# Fitting a minibinder to an ABC transporter ATPase

How can a binder cover oily side chains while also satisfying backbone hydrogen bonds and nearby charges? This site, on the ATP-binding protein of an iron-siderophore uptake ABC transporter from Actinomycetes, presents all three demands. Nothing here is measured: structures and binding effects alike are computational predictions.

Target sequence: MLRRFSRADEAAVEAALASTGTADLADRRADELSGGQRQRAWIAMVLAQETPLVLLDEPTTYLDVAHQIDVLNVLHRLVTQGRTVVAVLHDLNHAARYATHLVAMRDGRIVAEGHPASTVGTALVAEVFGMPNQVVPDPVTGAPLVVPADTREPAAG

Starting binder, the initial lead: MKRTVKTKKNTYEFEFDEDYKIIGVKPDENAKLKPEQVAVVIPKMSLEEKLRGLKELFERLENR

Structure prediction before any mutation:
Amino acid sequence: MLRRFSRADEAAVEAALASTGTADLADRRADELSGGQRQRAWIAMVLAQETPLVLLDEPTTYLDVAHQIDVLNVLHRLVTQGRTVVAVLHDLNHAARYATHLVAMRDGRIVAEGHPASTVGTALVAEVFGMPNQVVPDPVTGAPLVVPADTREPAAG
Amino acid sequence: MKRTVKTKKNTYEFEFDEDYKIIGVKPDENAKLKPEQVAVVIPKMSLEEKLRGLKELFERLENR
């Protein structure tokens, strides 16, 4: 179901596109867009709704690293403006860095929840994602930083 | 497509694309949620698992 836009919605869309780096895409056809361009356009449309609840499912997929960080910064700003923002993320380090409340799920059930500092640990990451790892402090934020174990075969001699 | 999820307090309408990625949510007018950045980390889940998880998630968020 397509959303209807008013003039106020148009201004919000333009601002959202600028914040996601998609302003130059606003007048292009959807079938002319790469997956990353379509992703950014979708995020901009969601942000333009200006609703109290925002849910974004994998909002950083198809984006380069700089745009991934820009999206997470926009999500943070929305929360400071009084919105509830729920992001479904596959990058644990994004989740740990930006969440104030982290929820880990498996099989449609919550297996852990809480602040990232108390929730993201080596055992949880291994259990939920099947990934050997260690967790160290992020040198920039202090949040848990998940480092996958090096499972490559050692170089022969 | 759209699916309705009912929690004990509220009703939420979720919209999904053809790959079952969530592309929209509409809470009922009575939903009151704490302003908060919530990250959900999940392995890949079926649509049924996603709907079950969303119900449990929003029941938790409503009670915060």

Every swap is in the binder, and each design is compared with the current lead.

## 1. What comes of alanine in place of Leu33 and glutamine in place of Glu49?

The design ranks far worse. In its loop, Leu33 touches the target's Leu53 and Thr84, while alanine holds neither. Helical Gln49 trades a like-charge encounter with the target's Asp107 for a hydrogen bond, so the lost leucine is the likelier cost.

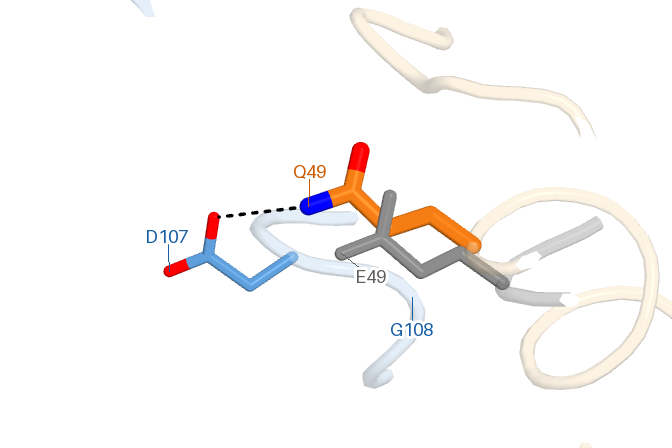
Glutamine in place of Glu49 near target Asp107 and Gly108, with the old side chain gray, the new orange and target residues blue. The close-ups each come from a single predicted structure, whose polar contacts are dashed; the text counts only contacts that most of the models share.

## 2. How about arginine in place of Glu15 and isoleucine in place of Tyr20?

Computed binding goes down sharply. Strand position 15 has no steady contact either way. Ile20 gains the target's Gln39 and Trp42, but its loop neighbor Ile22 loses the target's Leu55, suggesting a costly rearrangement.

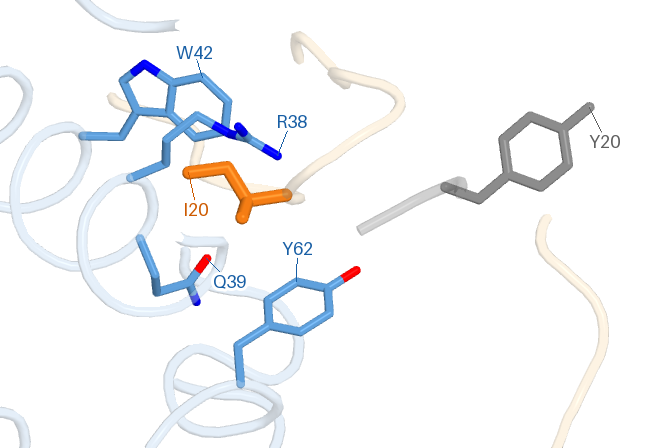
Isoleucine in place of Tyr20 near target Gln39 and Trp42, with the old binder overlaid on the new pose.

## 3. Does glutamine in place of Pro35 matter?

The predicted effect is neutral. Either loop residue rests against the target's Gly82, so proline's ring seems dispensable.

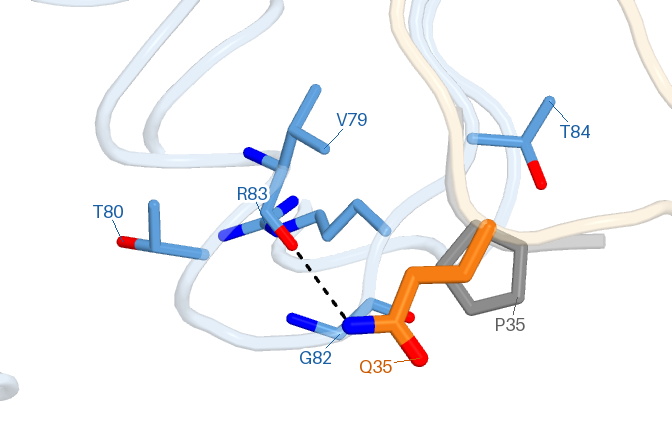
Glutamine in place of Pro35 near target Gly82, Arg83 and Thr84.

## 4. What about leucine in place of Pro27 and methionine in place of Glu36?

This pair ranks worse. Strand residue 27 loses the target's Leu53. Met36 keeps its backbone pairing and reaches the target's Thr84, but Leu33's hydrogen bond there disappears. Either swap could be responsible.

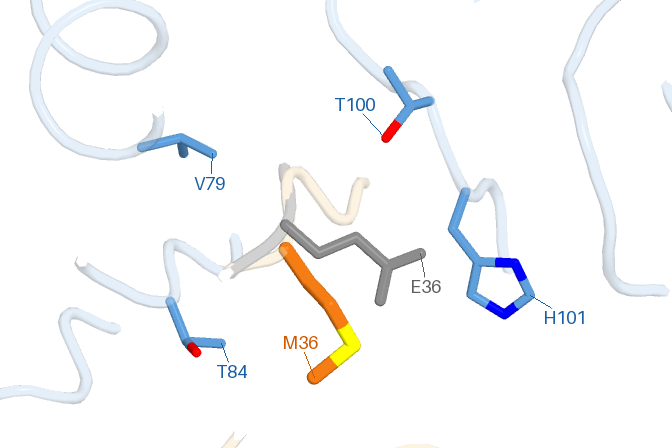
Methionine in place of Glu36 near target Thr84, Thr100 and His101.

## 5. What follows from tyrosine in place of Phe58 and serine in place of Arg64?

The predicted effect is strongly negative. Helical Phe58 covers the target's Leu53 and Leu55; tyrosine keeps only Leu53, perhaps because its hydroxyl suits the oily patch poorly. At the binder's tip, serine gives up arginine's hydrogen bond to the target's His101.

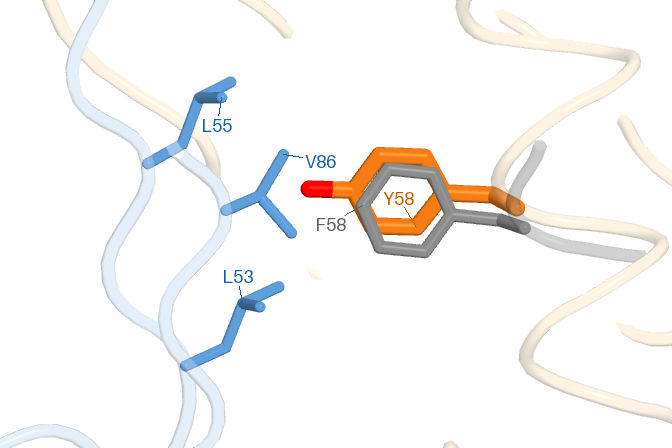
Tyrosine in place of Phe58 near target Leu53, Leu55 and Val86.

## 6. What does tyrosine in place of Met45 do?

Computed binding stays about level. This loop methionine only grazes the target's Met105, Asp107 and Gly108, and tyrosine finds no lasting partner, so little seems at stake.

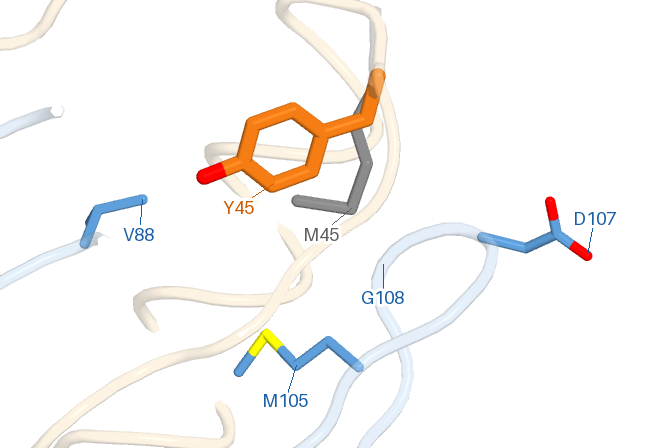
Tyrosine in place of Met45 near target Met105, Asp107 and Gly108.

## 7. How do arginine in place of Glu49 and alanine in place of Leu57 fare?

Together they rank far worse. Arginine might be expected to attract the target's Asp107, yet makes no steady contact. Alanine loses leucine's hold on the target's Val103, and the binder shifts. Both helix swaps may contribute.

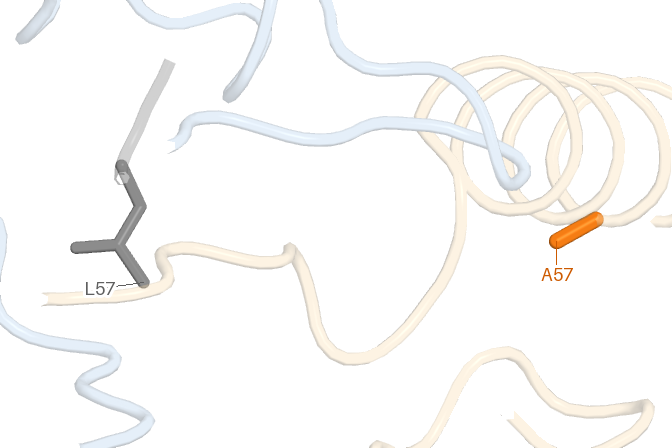
Alanine in place of Leu57, with the old binder overlaid on the new pose and no target residue near enough to draw.

## 8. What happens with leucine in place of Pro35 and glutamine in place of Ala39?

Computed binding goes down steeply. Ala39 belongs to the binder's central strand, which pairs with target strands on both sides. Glutamine loses its backbone bonds to the target's His101 and Val103, probably through crowding. Leu35 leaves the target's Gly82, though that position has already tolerated a change.

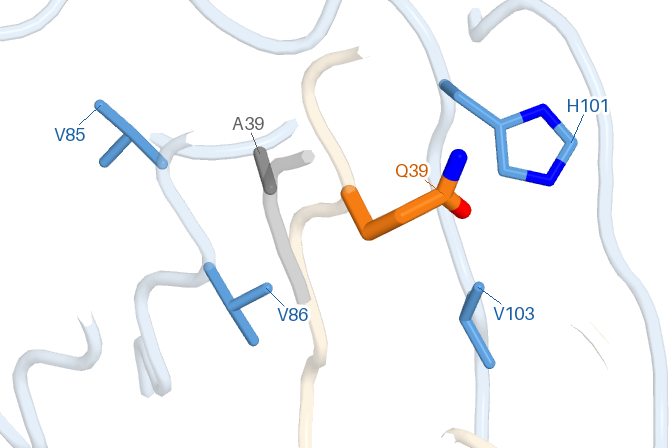
Glutamine in place of Ala39 near target His101 and Val103, with the old binder overlaid on the new pose.

## 9. And threonine in place of both Ala39 and Val41?

The predicted effect is heavily negative. Both threonines keep the strand pairing and add hydrogen bonds to target backbone, at Ala95 and Leu89 respectively, but the binder shifts. Burying hydroxyls among nonpolar groups may cost more than those bonds repay.

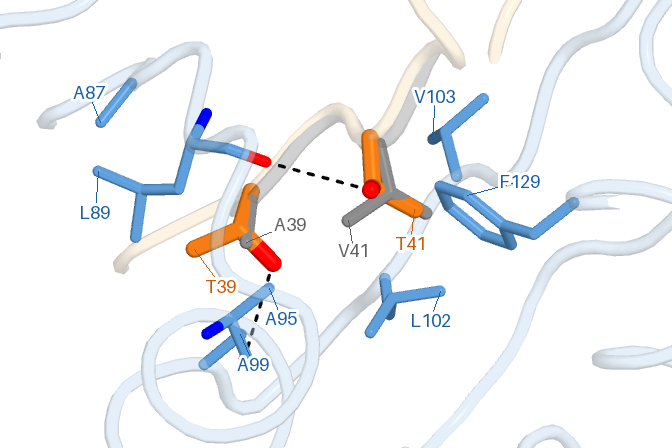
Threonine in place of Ala39 and Val41 near target Leu89, Ala95, Leu102 and Phe129.

## 10. What results from leucine in place of Gln37?

The design ranks better and becomes the current lead. On the central strand, leucine gives up glutamine's hydrogen bond to the target's Tyr98 and its contacts with Leu75 and Val79. It keeps Tyr98 and Ala99 alongside and adds Val85, while binder Glu36 gains a bond to target Thr100. This largely oily pocket plausibly prefers a hydrocarbon to an amide.

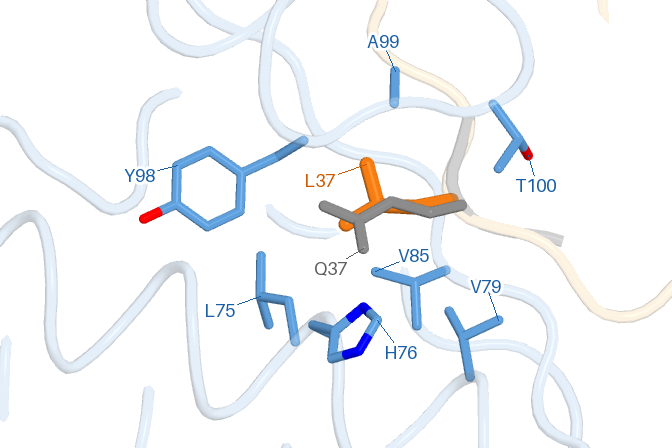
Leucine in place of Gln37 near target Val85, Tyr98 and Ala99.

## 11. How about leucine in place of Val38 and isoleucine in place of Arg60?

Computed binding goes down. Leu38 preserves the strand pairing but exchanges the target's His101 for Val103. Helical Ile60 still touches the target's Glu113 but cannot form arginine's salt bridge, a plausible cost.

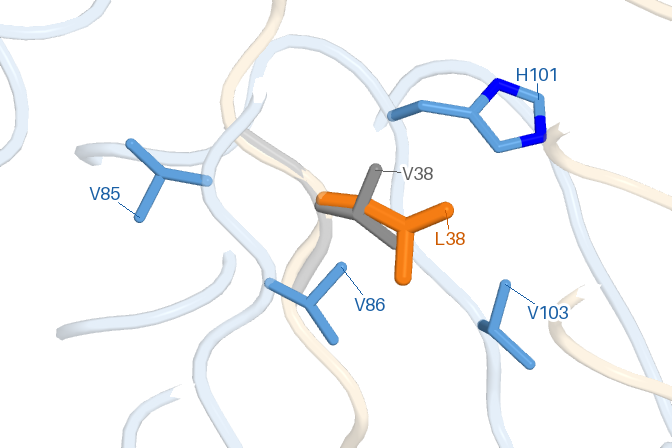
Leucine in place of Val38 near target Val86, His101 and Val103.

## 12. What comes of serine in place of Ile42 and glutamine in place of Glu49?

The predicted effect is positive, and both swaps join the current lead. Just past the central strand, serine loses the target's Val88 but hydrogen-bonds to its Met105 backbone. Gln49 stays against the target's Asp107 without repelling it. Neither swap earns sole credit, but the result casts further suspicion on Ala33 in design 1.

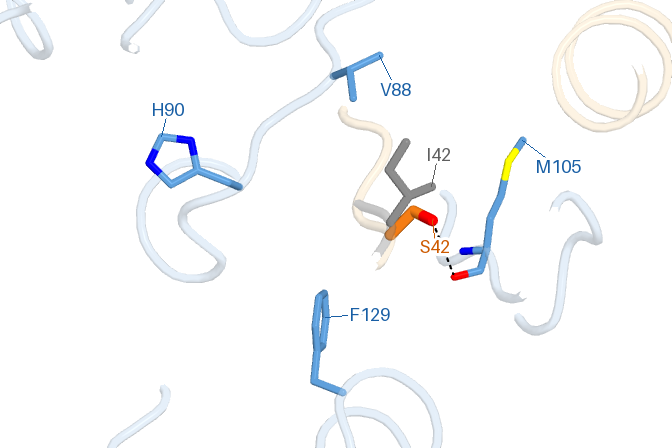
Serine in place of Ile42 near target Val88, His90 and Met105.

## 13. What follows from isoleucine in place of Val41 and phenylalanine in place of Lys50?

This combination ranks worse. Ile41 keeps valine's contacts and adds the target's Leu102. Helical Phe50 reaches the target's Val88 but forfeits lysine's salt bridge to Asp57, which binder Ile22 also lets go.

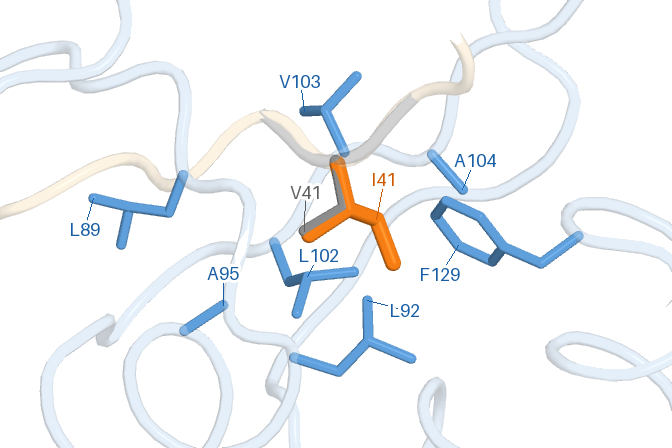
Isoleucine in place of Val41 near target Leu92, Leu102 and Phe129.

## 14. Do threonine in place of Val38 and isoleucine in place of Leu54 matter?

The ranking barely moves. Threonine, shaped like valine, retains the strand pairing while losing the target's Val86. Helical Leu54 only brushes the target's Leu55, so isoleucine has little to lose.

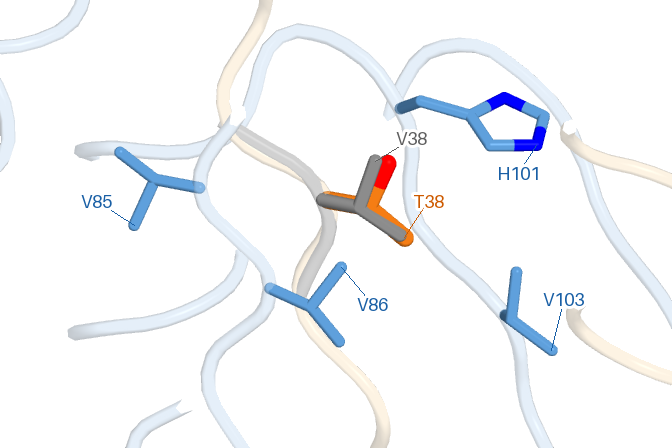
Threonine in place of Val38 near target Val86 and His101.

## 15. What about isoleucine in place of Val41 and glutamate in place of Arg52?

Computed binding holds roughly steady. Ile41 again adds the target's Leu102. Helical Glu52 ends the like-charge encounter with the target's Arg109 but loses a bond to its Asp107 backbone, perhaps an even trade. With Ile41 apparently tolerated, Phe50 looks the likelier cost in design 13.

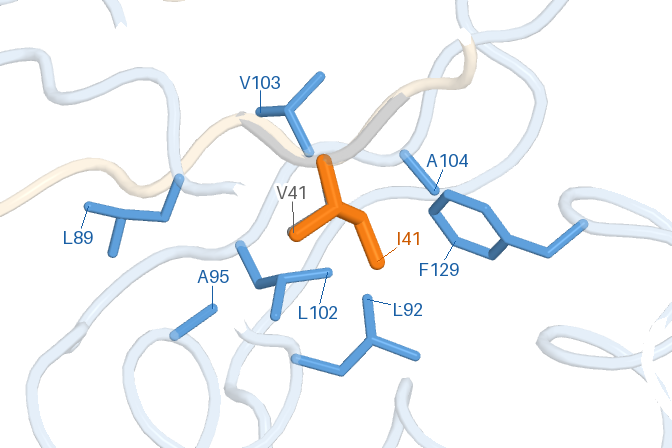
Isoleucine in place of Val41 near target Leu102, Ala104 and Phe129.

## 16. What does aspartate in place of Glu36 do?

The predicted effect is negligible. The shorter acid keeps its bonds to the target's Val85 and Thr100 and adds backbone pairing with Arg83. Binder Arg64 loses its bond to target His101, possibly offsetting that gain.

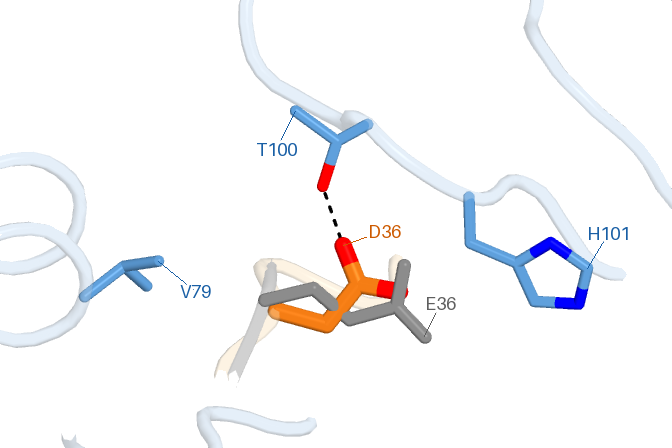
Aspartate in place of Glu36 near target Val79, Thr100 and His101.

## 17. How does phenylalanine in place of Leu37 fare?

It ranks about the same. The ring reaches the target's His76 and Ala87 but loses Val85, and binder Glu36 releases target Thr100. The pocket seems to accept either nonpolar side chain.

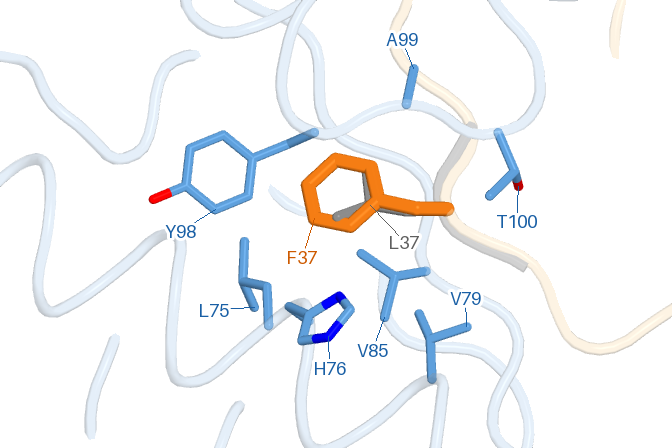
Phenylalanine in place of Leu37 near target Leu75, His76, Val85 and Tyr98.

## What this target wants

Design 12 is best overall, carrying Leu37, Ser42 and Gln49. It ranks far better than the start, with a confidently predicted interface.

Its sequence: MKRTVKTKKNTYEFEFDEDYKIIGVKPDENAKLKPELVAVVSPKMSLEQKLRGLKELFERLENR

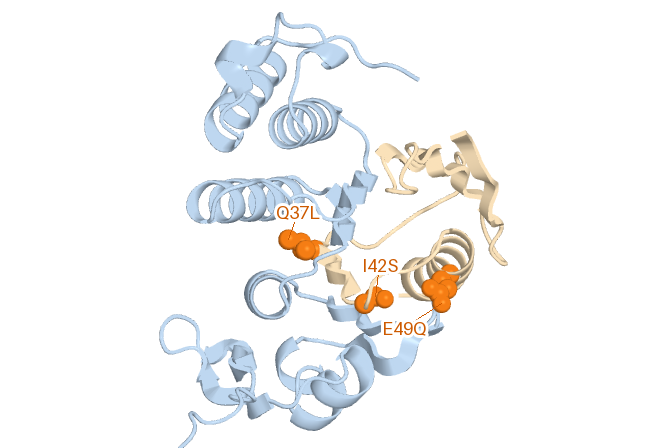
The final complex, with the target pale blue, the binder pale orange and side chains that differ from the start as orange spheres.

The predictions favor a central strand, binder residues 36 to 41, paired with target strands on both sides. It suits leucine or phenylalanine at 37, small alanine at 39, and valine or isoleucine at 41. Beyond it, they favor serine at 42 together with neutral glutamine at 49.

Paired swaps suggest keeping the binder's Pro27, Leu33, Leu57 and Phe58 against the target's oily strands, Lys50 and Arg60 opposite the target's Asp57 and Glu113, and Arg64 beside its His101. Binder positions 35 and 45 look more forgiving. The predictions argue against trimming packed leucines, making positions 39 and 41 polar, or trading salt bridges for nonpolar contact.